Side-chain swaps in a nanobody against a DUF1659 protein

The target was a DUF1659 domain-containing protein from Bacillota, possibly a single domain of it. All structures here were modeled rather than measured, so every effect on binding is a prediction.

Target sequence: MAMENVKEKLALKLELDGGMVNGKQKILSKTFSQIKTTADDGNLHTAAKTIANLQQKSLLKVQKVETTTLINQ

Starting nanobody: QVQLVESGGGLVQPGGSLRLSCAASGFTSHILLMNWYRQVPGQGLEWVTSIESDGSTDYADSVKGRFTVSRDNPKSTVSLQMNSLKPEDTGVYYCMALTFGYYVSLHWGQGTQVTVSS

Here is the predicted structure of the unmutated complex.
Amino acid sequence: MAMENVKEKLALKLELDGGMVNGKQKILSKTFSQIKTTADDGNLHTAAKTIANLQQKSLLKVQKVETTTLINQ
Amino acid sequence: QVQLVESGGGLVQPGGSLRLSCAASGFTSHILLMNWYRQVPGQGLEWVTSIESDGSTDYADSVKGRFTVSRDNPKSTVSLQMNSLKPEDTGVYYCMALTFGYYVSLHWGQGTQVTVSS
């Protein structure tokens, strides 16, 4: 009741294996914004795996990025 | 009534060009990727290219430098420009949309035939 938190937005962030370039592992970052803030974490991870498979790349990391407004009444 | 409708297929000589279009309609979930796949005779389904919601593109090695995918966001249309066509490019080309509502979903078009022959 003293704090009212409002989830403003959610993005799904992926890191994919881009292969070796000049002896270094290349990390490809992809960010998908405008995901509903009510999205289920399991379904988000499934979407990330599906995207990686469709692009024939190994999935290295999946992140949920939220912005939440803190309101004190 | 989700629909993807491909068009622009046909018969073309080696070295020729075709432009395919994919019109999307009836989607209520956010589209994360639009993709092109092809079914080559005697082979399985092969990924050709993807275009992401931010405009980023990716291509299979077999088509890089010859094919270009683009998006017209106001019209919900994705195009595939195919240049320097080879007989091995012959196949049925499918548009596919990956959406995320509550679950991830794949939506396929009916396909358009591309034939590259002398």

Residues are numbered sequentially along each chain, without an antibody numbering scheme. The starting nanobody lay against a target helix running from about N43 to Q55. From CDR3, its F100 nestled among target I35, A39, N43, L44 and A47, while L98 and V104 covered the middle of the helix. Binder Y37 and M96 met target L54, and in CDR1, L32 touched target F32 and I35 while L33 rested on I51. In CDR2, E52 and D58 formed salt bridges with target K30 and K57, respectively. Each step was compared with the parent, meaning the best design up to that point.

1. L98H, in CDR3, was predicted to impair binding severely. The leucine had rested against target T50 and I51, but with histidine the complex could not be modeled reliably. A polar ring probably suited this largely nonpolar surface poorly, and the parent was retained.

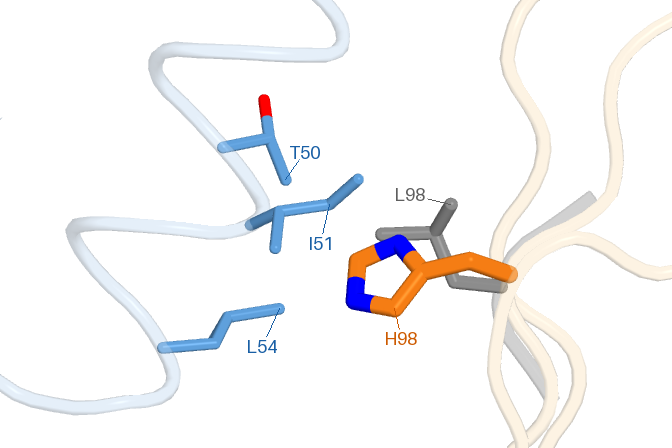
L98H beside target T50, I51 and L54, with the old side chain in gray, the new one in orange and target residues in blue. These views use one predicted model apiece and draw its polar contacts as dashes; the text goes by what most predictions agree on, which may be fewer bonds.

2. With F100W, also in CDR3, predicted binding was weaker. The phenylalanine had filled the space between target I35, A39, N43, L44 and A47. The tryptophan variant had no dependable placement, so it is only an inference that the larger ring crowded this site. F100 stayed.

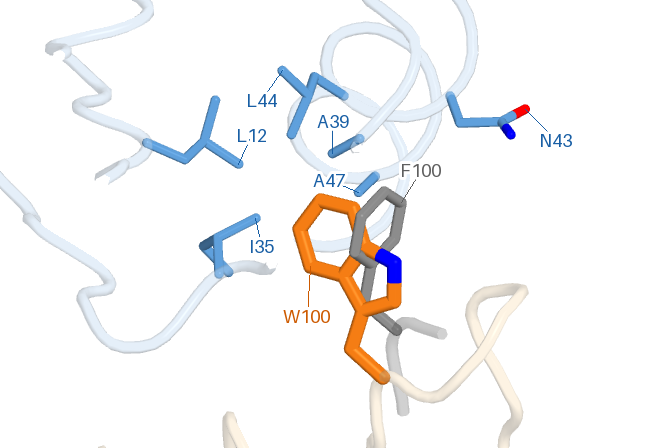
F100W with target L12, I35, A39, N43, L44 and A47.

3. The CDR3 swap V104P was predicted to improve binding. Valine had touched target A47 and T50, whereas proline lay against N43, T46 and A47, about a turn earlier on the helix. Binder H30 also gained a hydrogen bond to the backbone of target S33. Proline restricts its own backbone and may have held the loop in a suitable shape. This design became the parent.

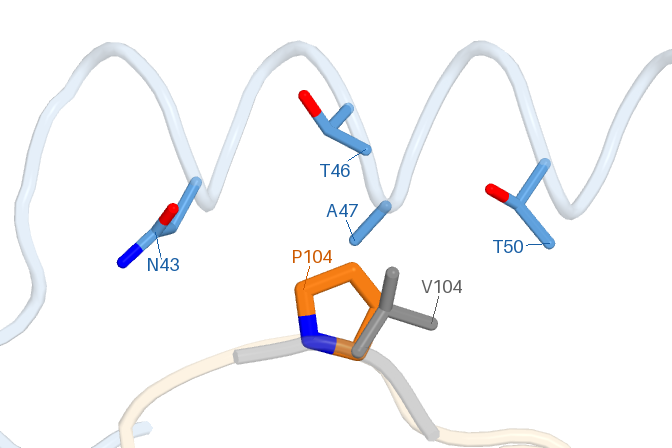
V104P near target N43, T46, A47 and T50.

4. Y102D, in the same loop, was expected to give a stronger binder. In the parent, tyrosine leaned on target K36 and made a backbone hydrogen bond to target N43. Aspartate preserved that bond and formed a salt bridge with K36. A smaller, more polar residue may have suited this lysine-bearing edge, though the charge pair need not have been the cause. The swap was carried forward.

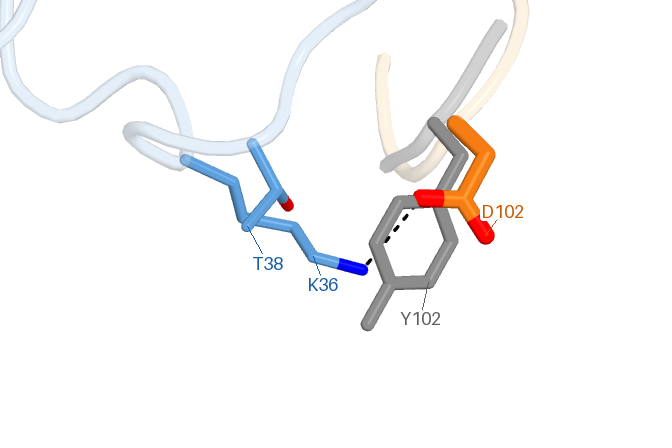
Y102D alongside target K36 and T38.

5. Predicted binding was far weaker with L98Q in CDR3. In this parent the leucine reached target L54 as well as T50 and I51, and glutamine left the docking uncertain. Its amide would presumably have given up water without finding good hydrogen-bond partners on that patch. Leucine was kept.

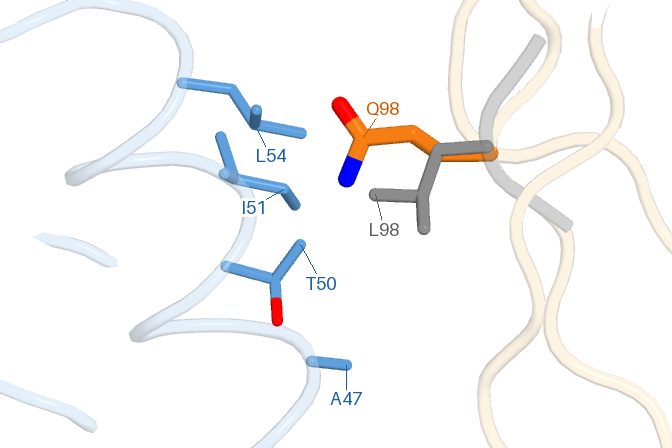
L98Q with target A47, T50, I51 and L54.

6. N35L, by CDR1, was predicted to stabilize the complex. Asparagine had only grazed target L54, but leucine settled against it, while binder M96 lost its contact there. Binder W47 also came to touch target Q56, and binder S50 to touch Q55. Replacing an amide with a hydrocarbon plausibly gave L54 a more compatible neighbor, and this variant became the parent.

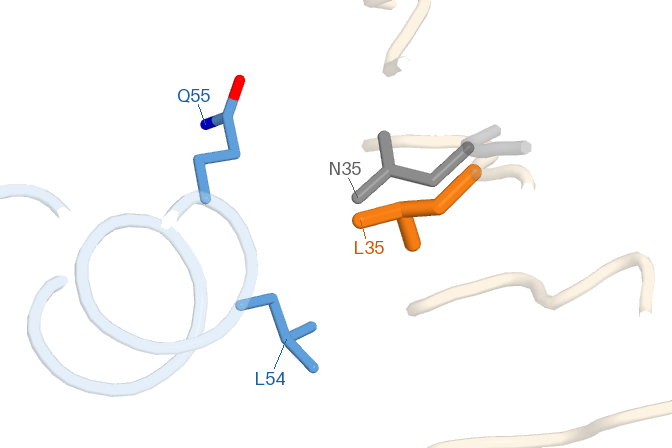
N35L next to target L54 and Q55.

7. S50T, in CDR2, left predicted binding about the same. Both serine and threonine lay against target Q55 and hydrogen-bonded to it. The hydroxyl was conserved and the extra methyl group apparently added little, so the parent stood.

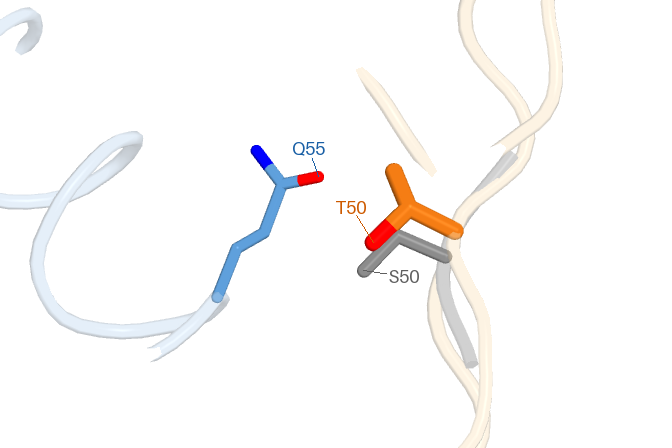
S50T beside target Q55.

8. The CDR3 swap L98D was predicted to be highly damaging. Where leucine had covered target T50, I51 and L54, aspartate gave no trustworthy arrangement of the two proteins. Burying a carboxylate without a positive partner is costly, which offered a likely explanation. The swap was dropped.

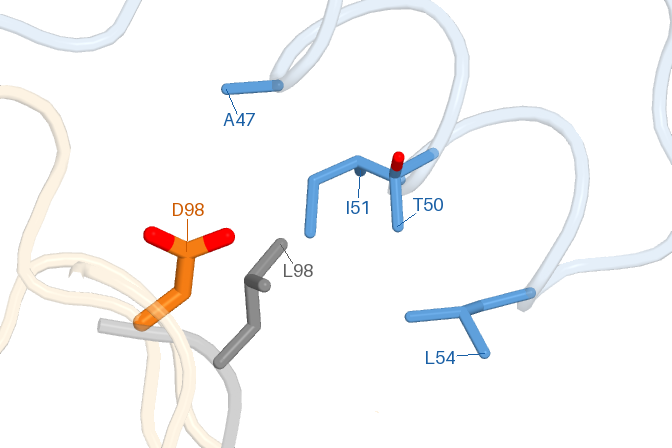
L98D with target A47, T50, I51 and L54.

9. E52D, in CDR2, was predicted to be tolerated, with no clear gain. The shorter acid kept the salt bridge to target K30 and the contact with F32, though it no longer lay along K30, and binder Y103 came away from target N43. The flexible lysine could presumably reach either acid. The parent was unchanged.

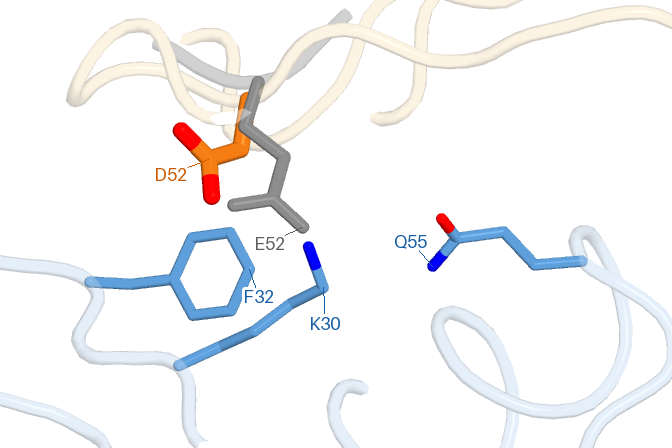
E52D near target K30, F32 and Q55.

10. With L33I in CDR1, the nanobody was expected to bind about as well as its parent. Isoleucine touched target I51 and Q55 just as leucine had, although binder L98 lost contact with target L54. Either branched hydrocarbon seemed adequate here, and the swap was not adopted.

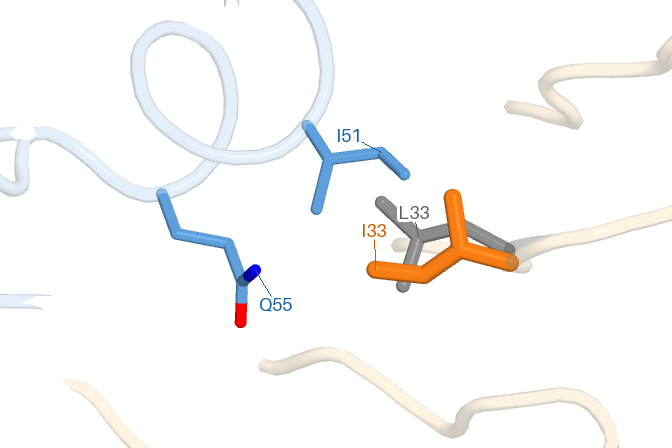
L33I with target I51 and Q55.

11. E52F, in CDR2, made little difference to predicted binding. Phenylalanine gave up the salt bridge to target K30 but spread across K30, F32, I51 and Q55. Binder D58 switched its salt bridge from target K57 to K30, and binder S56 also hydrogen-bonded to K30. Binder W47 reached target K57, while S50 and L98 lost packing against target Q55 and L54, respectively. These gains and losses may have canceled, and E52 stayed.

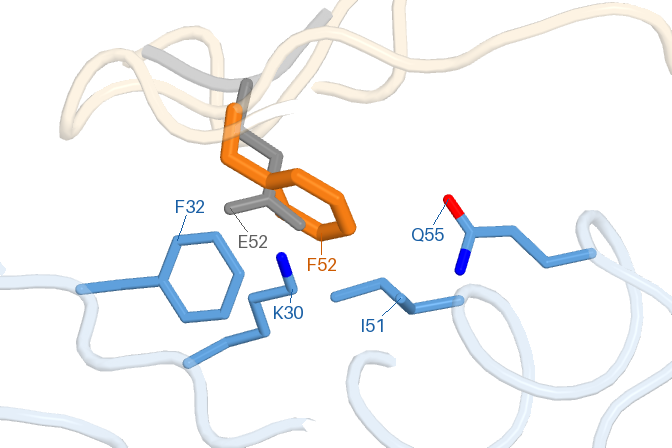
E52F among target K30, F32, I51 and Q55.

12. The CDR1 swap H30P was predicted to be roughly neutral. Proline still touched target Q34 but could not supply histidine's hydrogen bond to the backbone of target S33. That bond, which had appeared in step 3, therefore seemed to contribute little. The parent was kept.

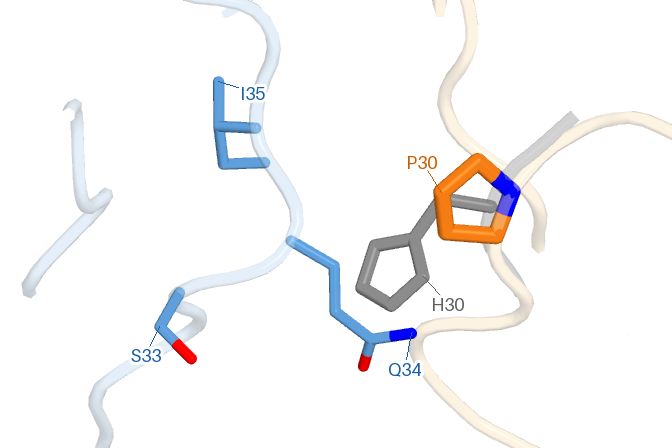
H30P beside target S33, Q34 and I35.

13. Predicted binding was essentially unchanged by D102H in CDR3. Histidine lost the salt bridge to target K36 while keeping the backbone hydrogen bond to N43. This argued against crediting the gain in step 4 to the charge pair alone, since removing the tyrosine may have mattered more. The contacts did not settle the question, and D102 remained.

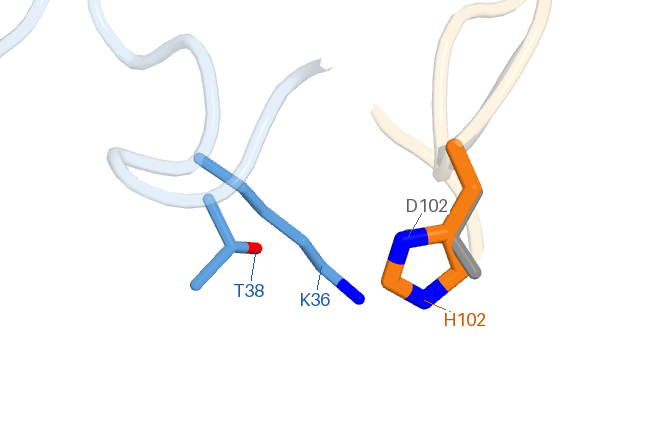
D102H near target K36 and T38.

14. L98N, in CDR3, was expected to give a weaker binder. Asparagine still touched target L54 but left T50 and I51, which leucine had covered. Binder M96 regained contact with L54, and P104 lost target N43. A polar residue again seemed a poor substitute, although the contacts did not explain why it cost less than aspartate or glutamine. It was not kept.

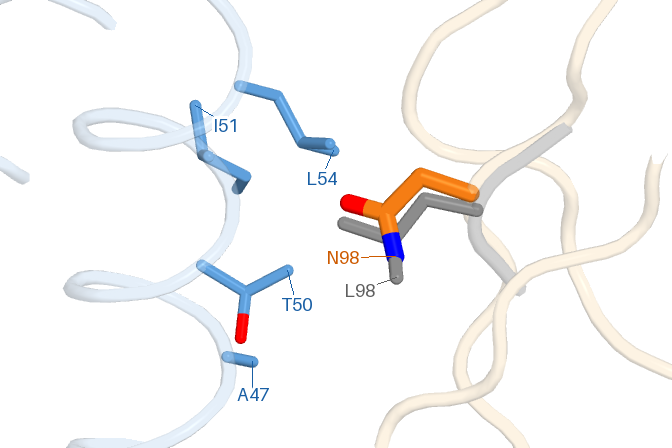
L98N with target A47, T50, I51 and L54.

15. L98H, now made in the CDR3 of the current parent, was predicted to destabilize the complex greatly. Histidine touched target A47 in addition to leucine's partners T50, I51 and L54. Binder M96 returned to L54, and Y103 lost target N43. Reaching the same neighbors was not enough, probably because the ring's polar nitrogens sat against nonpolar surface. The parent stood.

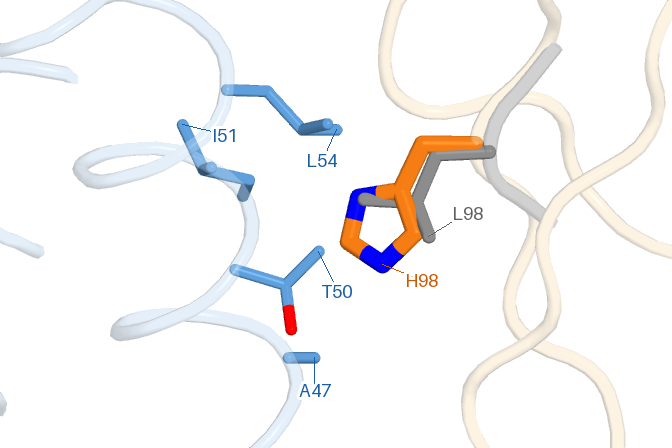
L98H in the current parent, with target A47, T50, I51 and L54.

16. L33G, in CDR1, was predicted to impair binding sharply. Leucine had lain against target I51 and Q55, whereas glycine made no lasting contact. Binder W47 lost target Q56, S50 its hydrogen bond to Q55, and D58 its salt bridge to K57. New hydrogen bonds from binder E52 to target Q55 and from D54 to the backbone of T31 did not compensate. Removing the side chain probably left a gap and let the interface shift, and the swap was discarded.

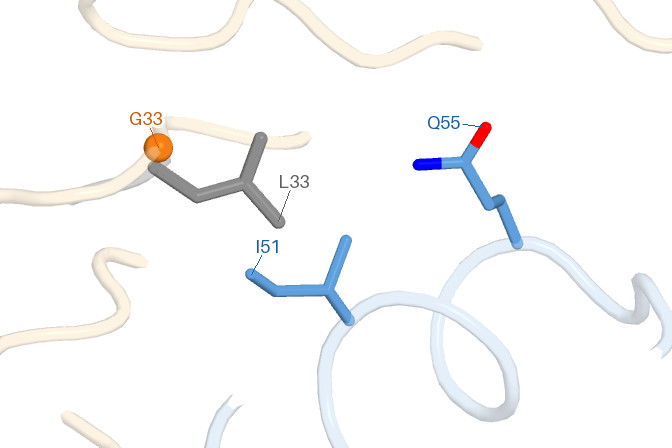
L33G beside target I51 and Q55.

The best design overall came from step 6 and carried V104P, Y102D and N35L. Its interface was modeled with confidence, and its predicted binding was far stronger than that of the starting nanobody.

Final nanobody: QVQLVESGGGLVQPGGSLRLSCAASGFTSHILLMLWYRQVPGQGLEWVTSIESDGSTDYADSVKGRFTVSRDNPKSTVSLQMNSLKPEDTGVYYCMALTFGDYPSLHWGQGTQVTVSS

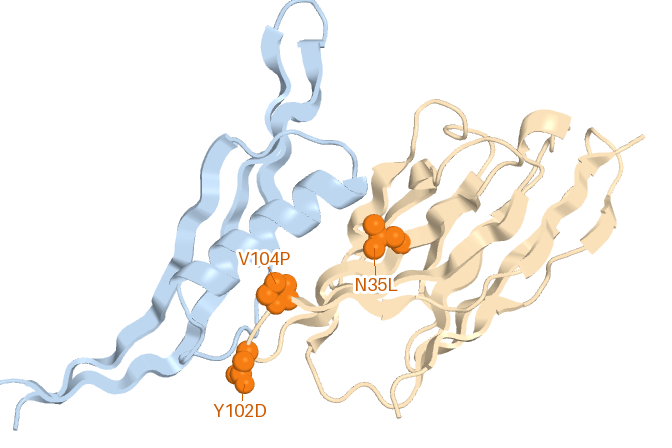
The whole final complex, with the target in pale blue, the binder in pale orange and side chains that differ from the start as orange spheres.

For this target, the predictions favored nonpolar cover along the helix. Binder position 98, over target T50, I51 and L54, did best with leucine, and every polar or charged replacement tried fared worse. Position 33 needed a side chain against target I51, with leucine or isoleucine serving and glycine best avoided. Position 35 preferred leucine to asparagine beside target L54. Near the start of the helix, the predictions favored phenylalanine over the bulkier tryptophan at 100, and proline over valine at 104.

The surrounding binder positions were more permissive. Aspartate at 102 was favored over tyrosine, with histidine about as good. Position 50 accepted serine or threonine, 52 either acid or phenylalanine, and 30 histidine or proline. Individual salt bridges and hydrogen bonds at these edges could be lost at little predicted cost, so the models gave priority to keeping well-fitted hydrophobic side chains over target A47, I51 and L54.